An arginine on a loop of the target, a DUF2384 domain-containing protein from Mesorhizobium, meets both helices of the 66-residue minibinder studied here. Every structure below is modelled, and every verdict on binding is a prediction drawn from a score for that modelled interface, not a measurement.

Target: MAKASQVRKPKGESPTSGAWEQISTPHGGFREGEVAPGRFQLPPNSIDNLKALGFTNDEIYRIVAPRRTLARRKELNQRLTTSESDRVLRLERISAMADRVFADHEKAQRWLRKRSRVLNEAPIELLQSETGATLVEEELHRIDYGMFS

Starting binder: MTDKEYYRRMASLAADSIDFIRQELAEARRAVERSGTEAARARVAEIEEDLEYNRKYYEYFSEKAQ

Predicted starting complex, target first:
């Protein structure tokens, strides 16, 4: 019965009559488990969320965007580009998958940075590309499956 | 469930984006009031489209998190 807490509602949205449950709109062109590119541009403070998950500045600058670029986004109060946002979302997804697989956030974060025999490098080093991220996801699925079989 | 936790985080990110875009929209609408240029109006329309997509993502992930 321990359901997760309610999803945070956007500021300035009135909770009158469950408006959030009444706004359901078909996801045109959207497939389950996929975020449509070019339509999900995150605010610059999303970088702070990655730091709260345990990603270092150096990792963020290598995977999401260079330090100067991210600093400019914050200074000018500009959203990240679609490409930068996709990279943030990738880190969020991989962190969540690893948390689930290891059932321990600290273990998951350590796993991302330890050289993997299967991947032939630390998983985090593969997260700079979509192909590398897919390999990391596949490895997490293999670990998860083996833990139950 | 980790999938539910992921969907909650994604919904929260969409909510943060919606909050940010609403502030951008307010600023863009003020720019239309000041200048009335076609460029300013086009900017408002672009932001409105972005807002609509982010609301769809919020709804989707919120439902998945249920």
């Amino acid at each position: 019965m321990a359901k997760a807490s309610q999803v945070r509602k956007p500021k300035g949205e009135s909770p009158t009559s469950g408006a959030w449950e009444q706004i359901s709109t078909p996801h045109g062109g959207f497939r389950e488990g996929e975020v449509a590119p070019g339509r999900f541009q995150l605010p610059p403070n999303s970088i702070d969320n990655l730091k709260a998950l345990g990603f270092t500045n150096d990792e963020i600058y290598r995977i999401v965007a260079p330090r100067r670029t991210l600093a400019r986004r914050k200074e000018l109060n500009q959203r990240l580009t679609t490409s930068e946002s996709d990279r943030v979302l990738r880190l969020e997804r991989i962190s969540a998958m690893a948390d689930r697989v290891f059932a321990d956030h600290e273990k998951a974060q350590r796993w991302l940075r330890k050289r993997s025999r299967v991947l032939n490098e630390a998983p985090i080093e593969l997260l700079q590309s979509e192909t590398g991220a897919t390999l990391v996801e596949e490895e997490l699925h293999r670990i998860d499956y083996g833990m139950f079989s | 469930m980790t999938d539910k936790e992921y969907y909650r985080r994604m919904a929260s990110l969409a909510a943060d984006s919606i909050d940010f875009i609403r502030q951008e929209l307010a600023e863009a609408r003020r720019a239309v009031e000041r200048s009335g240029t076609e460029a300013a109006r086009a900017r408002v329309a672009e932001i409105e489209e972005d807002l609509e997509y982010n609301r769809k993502y919020y709804e989707y992930f919120s439902e998945k998190a249920q």

That arginine is Arg79, and around it sit the binder's Phe20, Ile21, Glu24 and Asp50. The binder's first helix also reaches the target's helical Leu89 and Glu92, while its second lies along the target loop bearing Phe40. Mutations always name binder residues. Each mutant is made from, and compared with, the incumbent, the best design so far.

Met10Tyr replaces a first-helix side chain resting on the target's Leu89. Computed binding goes down. The tyrosine only grazes Leu89 and the binder shifts, suggesting that a rigid ring fits poorly where a flexible chain did.

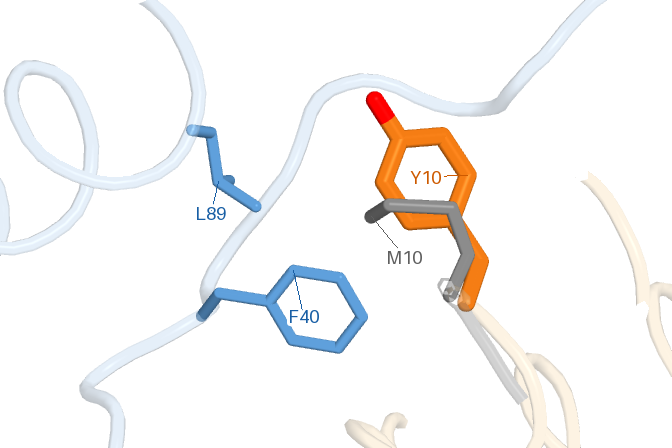
Met10Tyr near the target's Phe40 and Leu89, with the old side chain gray, the new one orange and target residues blue. Throughout, dashed lines are the polar contacts of just the one model drawn; the description keeps to bonds found in a majority of the models.

Asp3Gln removes a charge near the binder's N-terminus that just brushes the target's Arg100. Predicted binding is essentially unchanged, and the mutation is not kept. Glutamine finds no lasting partner, but there was apparently little to lose.

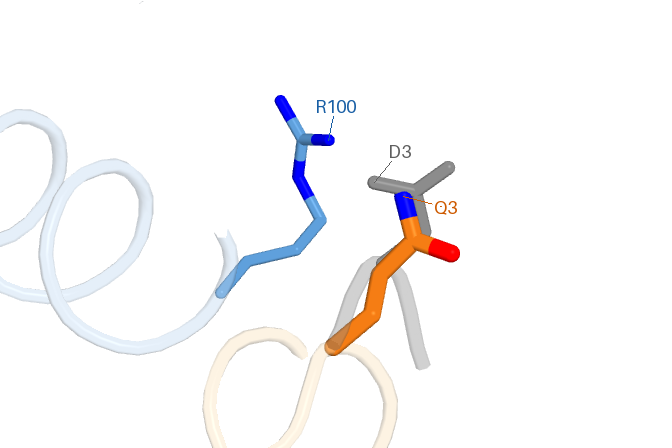
Asp3Gln beside the target's Arg100.

Asp19His, Tyr60Ser and Ser62Leu come together; of the old residues, only Tyr60 reaches the target, faintly, at Arg31. The mutant is inferior by the score. The binder moves and none of the new side chains holds a contact, leaving the cause unclear.

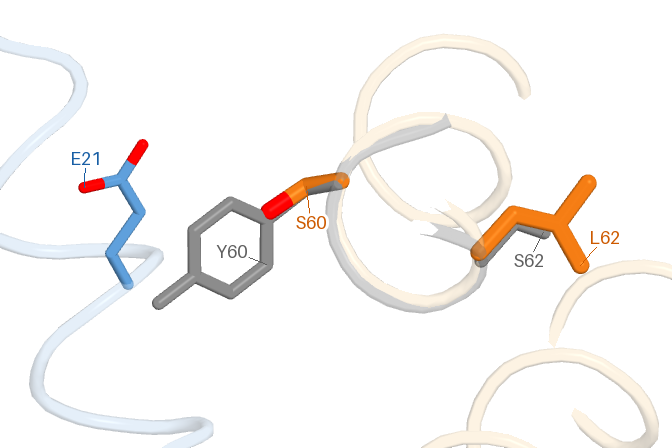
Tyr60Ser and Ser62Leu, with the target's Glu21.

Tyr57Phe removes the hydroxyl from a second-helix ring that lies against the target's Val35 and Phe40 and hydrogen-bonds to the backbone of Ala36. This is predicted to improve binding, and the mutant becomes the incumbent. Phe57 keeps only the Phe40 contact. Perhaps a wholly nonpolar ring settles better on this hydrophobic patch, outweighing the lost bond.

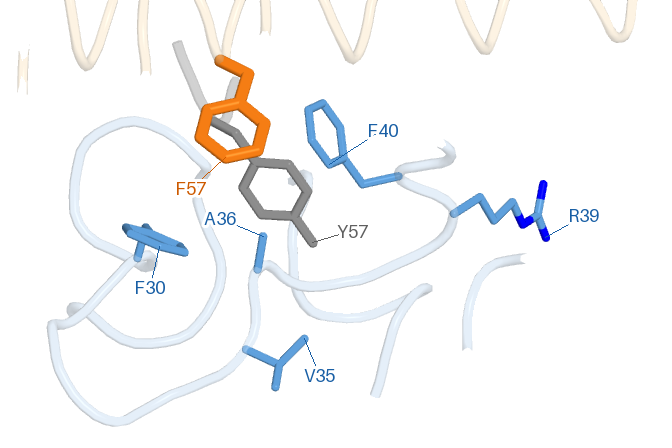
Tyr57Phe among the target's Val35, Ala36 and Phe40.

Tyr6Leu, Phe20Met and Asp50Leu alter three contact points. Tyr6 leans on the target's Arg93 and Ala96, Phe20 nestles among its Pro43, Pro44, Asn77, Gln78 and Arg79, and Asp50 forms a salt bridge with Arg79. Computed binding falls steeply. No reliable placement emerges, and the blame cannot be divided between two lost rings and a lost charge.

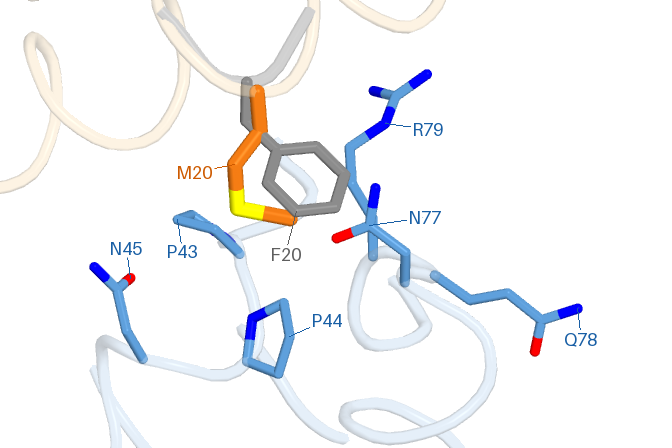
Phe20Met with the target's Pro43, Pro44, Asn77, Gln78 and Arg79.

Glu24Ser shortens a first-helix residue that lies along the target's Arg79 and pairs with its charge. The mutant is far less likely to bind, by the model. Serine makes no stable contact, presumably lacking both the reach and the negative charge that suit an arginine.

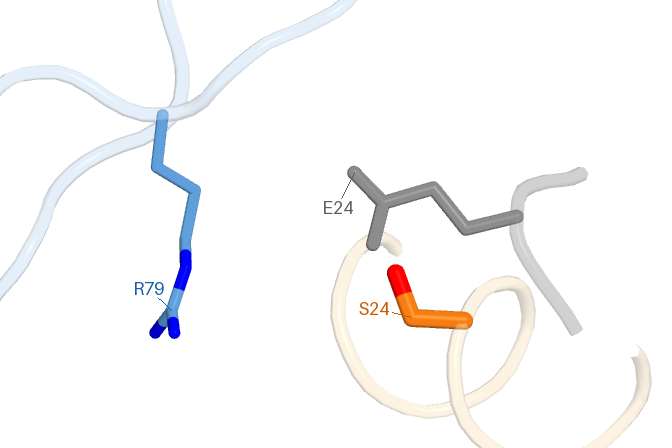
Glu24Ser and the target's Arg79.

Ile21Ala trims another binder side chain pressed against the target's Arg79. It is predicted to impair binding. Alanine scarcely reaches the arginine, and the binder's Phe20 loses the target's Gln78. Isoleucine probably supports the arginine's hydrocarbon stem, complementing the charge pairing at its tip.

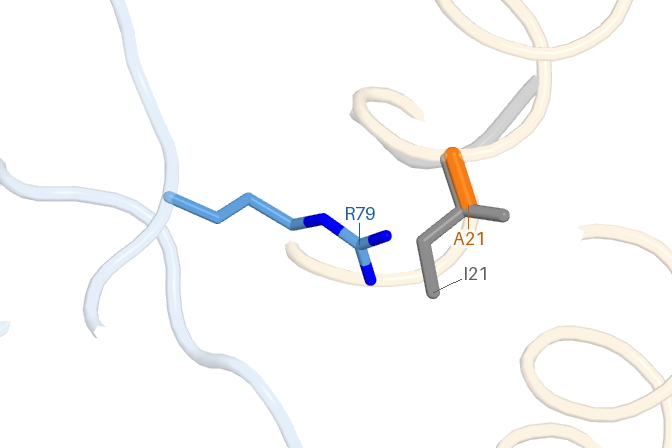
Ile21Ala next to the target's Arg79.

Asn54Gln lengthens a second-helix amide that touches the target's Phe40. The score is about level, so the incumbent stays. Glutamine keeps that contact and adds hydrogen bonds to the target backbone at Arg39 and Gln41. Such bonds may merely repay the cost of displacing water.

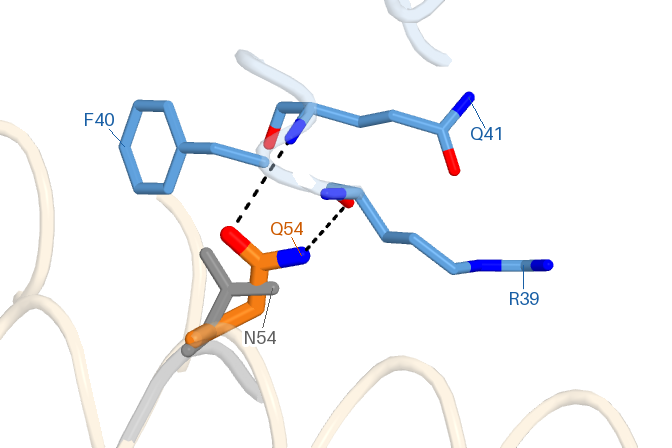
Asn54Gln along the target's Arg39, Phe40 and Gln41.

Asp3Gln, Asn54His and Lys56Gln are combined next. In the incumbent, Asp3 forms a salt bridge with the target's Arg100, Asn54 touches its Phe40, and Lys56 has no regular partner. The mutant is superior by the score, and all three mutations carry forward. In a shifted pose, neither glutamine holds the target, while His54 meets Phe40 and bonds to the Gln41 backbone. Histidine is the likeliest contributor, though this mutant cannot establish that.

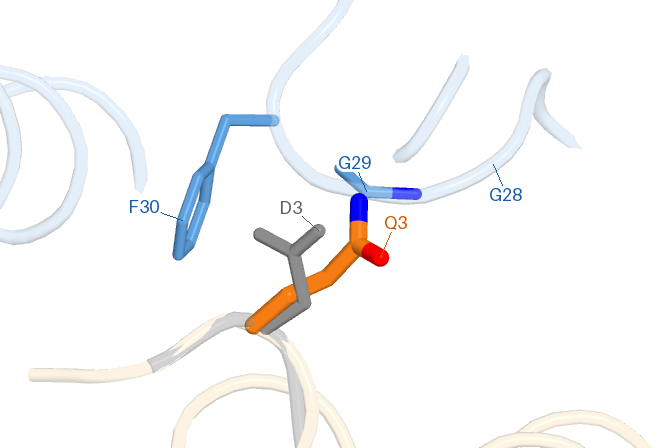
Asp3Gln near the target's Gly28, Gly29 and Phe30.

His54Asn reverses just that mutation, at the target's Phe40 and Gln41. Computed binding drops, which supports a role for histidine. Asparagine retains Phe40 but loses the hydrogen bond, and the binder shifts. Since glutamine made that bond earlier without benefit, the advantage may lie in joining it to a flat ring beside Phe40.

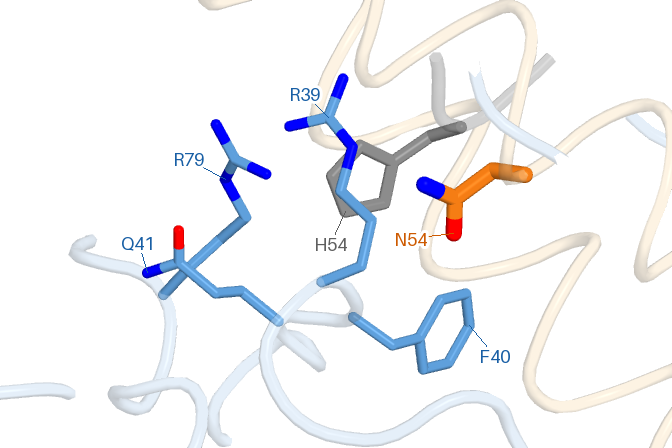
His54Asn with the target's Arg39, Phe40, Gln41 and Arg79.

Leu13Met, Ser35Glu and Tyr60Phe follow. Leu13 rests on the target's Glu92, while the other two have no persistent contact. The mutant is more likely to bind, by the model, and takes over as incumbent. The binder resettles, Met13 adds the target's Leu42, Phe60 finds its Trp20, and Glu35 stays free. Extra hydrophobic contact is a plausible reason, but no single mutation can take the credit.

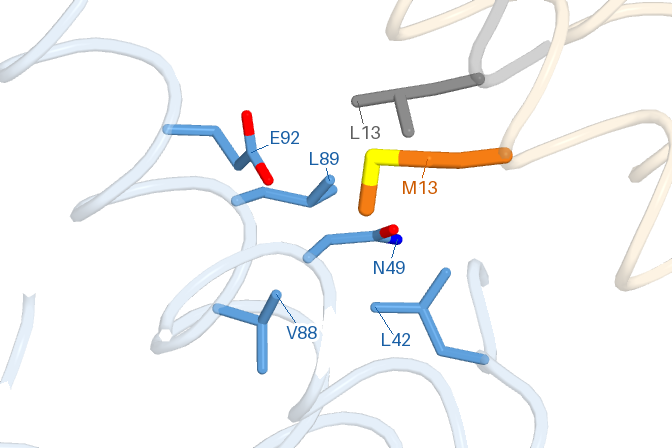
Leu13Met amid the target's Leu42, Leu89 and Glu92.

Ile21Tyr puts a large ring where isoleucine lies against the target's Arg79. This is predicted to impair binding severely. The model finds no convincing arrangement of the complex. Taken with the alanine result, this suggests a space sized for a medium aliphatic side chain.

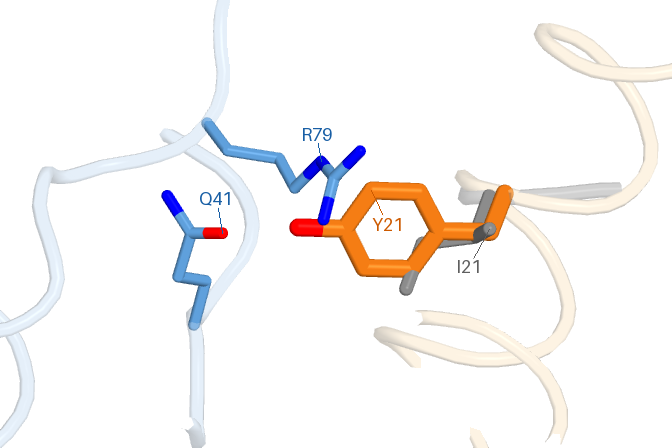
Ile21Tyr with the target's Gln41 and Arg79.

Phe20Trp, Glu24Gln and Ile47Leu change the ring between the target's prolines and Arg79, an acid paired with Arg79, and a second-helix residue without a target partner. The mutant is inferior by the score. The pose moves, Trp20 keeps only Arg79, and neither Gln24 nor Leu47 engages the target. An oversized ring, a missing charge or both could be responsible.

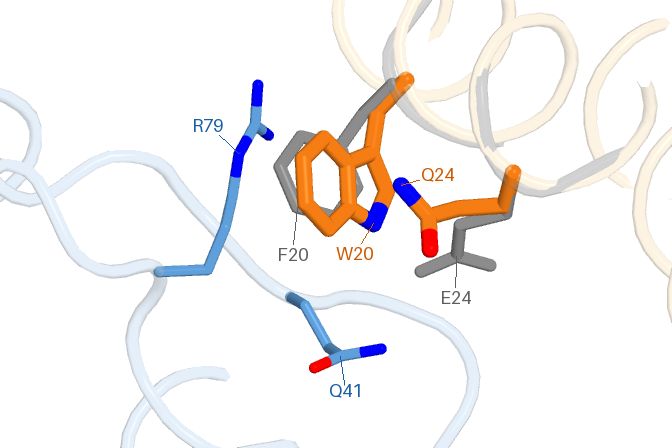
Phe20Trp and Glu24Gln by the target's Gln41 and Arg79.

Ala15Val, Glu24Asp and Phe57Tyr act on separate patches. Ala15 touches the target's Arg8 and bonds to it through the binder backbone, Glu24 pairs with the target's Arg79, and Phe57 now contacts its Phe40 and Leu89. Computed binding goes down sharply. In the altered pose, Val15 loses Arg8, Asp24 hardly reaches Arg79, and Tyr57 trades Leu89 for the target's Phe30. Charge without length may not suffice at position 24, although all three mutations are suspects.

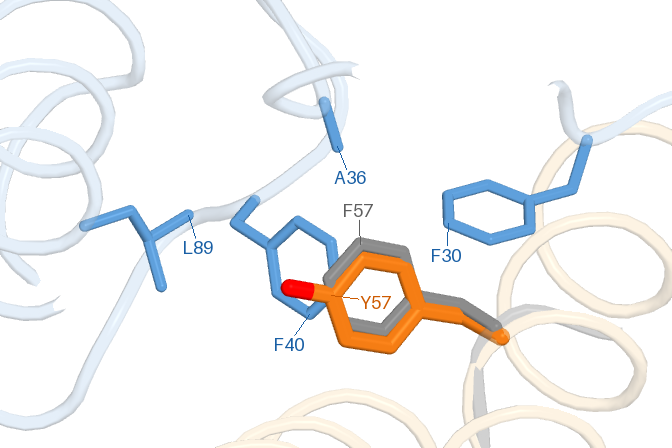
Phe57Tyr among the target's Phe30, Ala36, Phe40 and Leu89.

Arg9Glu, Met13Trp and Lys64His arrive together. Arg9 lies on the target's Leu53 and forms a salt bridge with its Glu92, Met13 spans its Leu42 and Glu92, and Lys64 is unengaged. The mutant is much less likely to bind, by the model, and no dependable pose results. Glutamate would be expected to repel Glu92, and tryptophan may crowd the same spot.

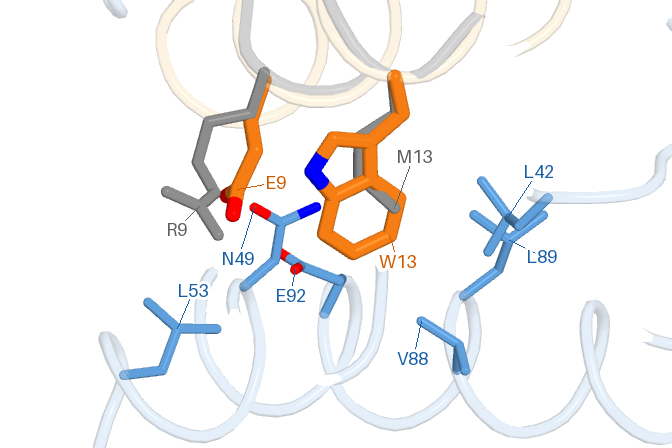
Arg9Glu and Met13Trp near the target's Leu42, Leu53 and Glu92.

Phe20Tyr adds a hydroxyl to the ring enclosed by the target's Pro43, Pro44 and residues 77 to 79. The mutant is greatly inferior by the score. Like tryptophan, tyrosine retains only Arg79, and the binder's Glu24 stops lying against that arginine. The niche seems to have no room for a larger, more polar ring.

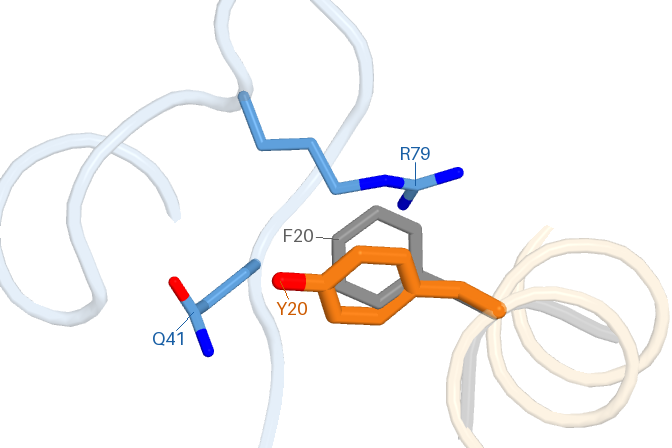
Phe20Tyr beside the target's Gln41 and Arg79.

Met13Leu, His54Asn and Phe57Tyr restore three starting residues. Met13 touches the target's Leu42 and Glu92, His54 its Phe40 and Gln41, and Phe57 its Phe40 and Leu89. The combination is predicted to impair binding greatly. The binder shifts and the Leu42, Gln41 and Leu89 contacts vanish, while Tyr57 returns to the target's Val35. This agrees with the single mutants at 54 and 57, but leaves methionine's share unknown.

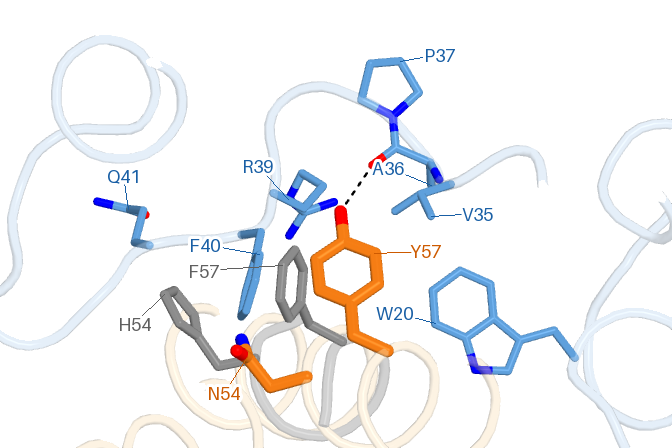
Phe57Tyr and His54Asn along the target's Val35, Phe40 and Gln41.

Phe61Pro replaces a second-helix residue that no longer has a consistent target contact. Computed binding declines. Proline makes no contact either, but the pose changes and the binder's Asp16 and Asp19 lose their salt bridges to the target's Arg8. Lacking a backbone amide hydrogen, proline may distort the helix and so act at a distance.

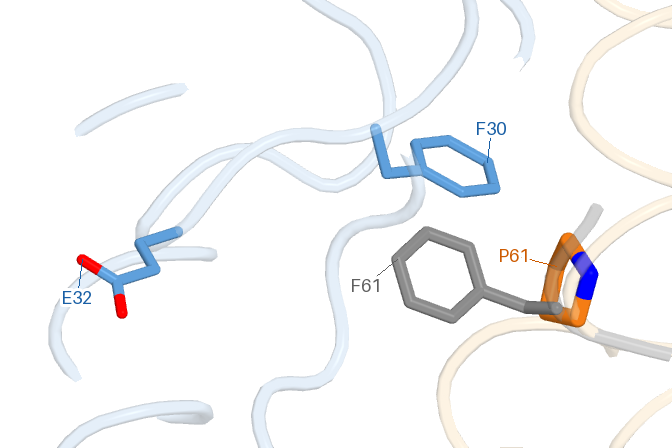
Phe61Pro near the target's Phe30 and Glu32.

Arg9Leu, Ala15Lys and Glu24Gln alter first-helix residues that meet the target's Glu92, Arg8 and Arg79, respectively. By the model, the mutant is far less likely to bind. It has no trustworthy pose, plausibly because two salt bridges are removed while a positive charge is placed near Arg8.

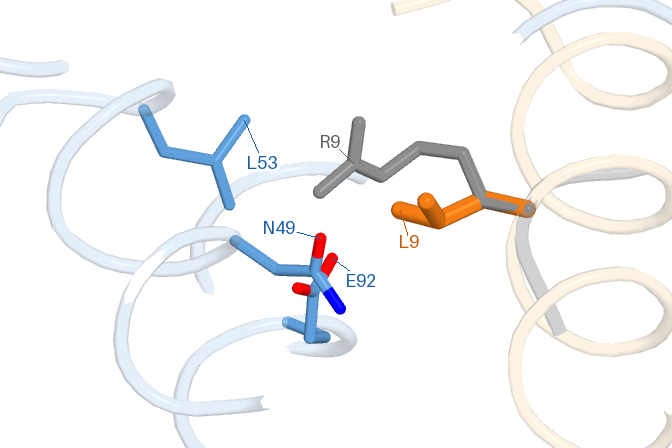
Arg9Leu with the target's Asn49, Leu53 and Glu92.

The best design overall is therefore the incumbent established by Leu13Met, Ser35Glu and Tyr60Phe, which also carries Asp3Gln, Asn54His, Lys56Gln and Tyr57Phe. It is far superior to the start by the score, and its interface is modelled with confidence.

Final binder: MTQKEYYRRMASMAADSIDFIRQELAEARRAVEREGTEAARARVAEIEEDLEYHRQFYEFFSEKAQ

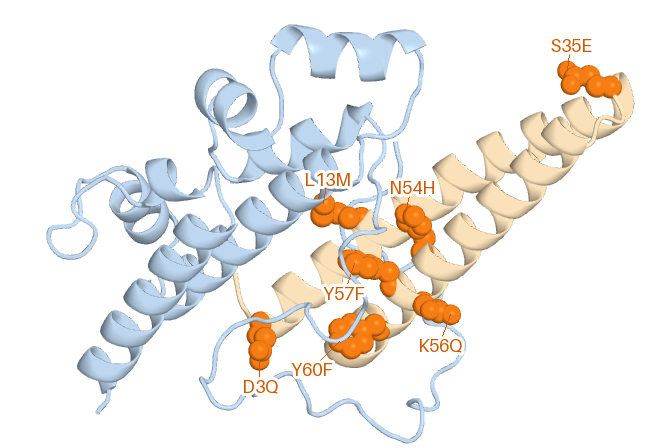
The final complex, with the target pale blue, the binder pale orange and side chains that differ from the start as orange spheres.

The predictions favor, above all, a close fit around the target's Arg79: phenylalanine at binder position 20, a medium aliphatic residue such as isoleucine at 21, and a long acidic glutamate at 24. At the target's Phe40, they favor a nonpolar phenylalanine at binder position 57 and a histidine at 54 that also bonds to the target backbone.

With less direct evidence, they favor keeping the binder's Asp50 at the target's Arg79, Arg9 at its Glu92, and a small Ala15 with acidic Asp16 and Asp19 at its Arg8. The binder's Tyr6, Met13 and Phe60 add packing, though none is tested alone. The predictions argue against tyrosine at binder positions 10, 20, 21 and 57, shrinking 21 or 24, placing like charges opposite each other, and proline within the second helix.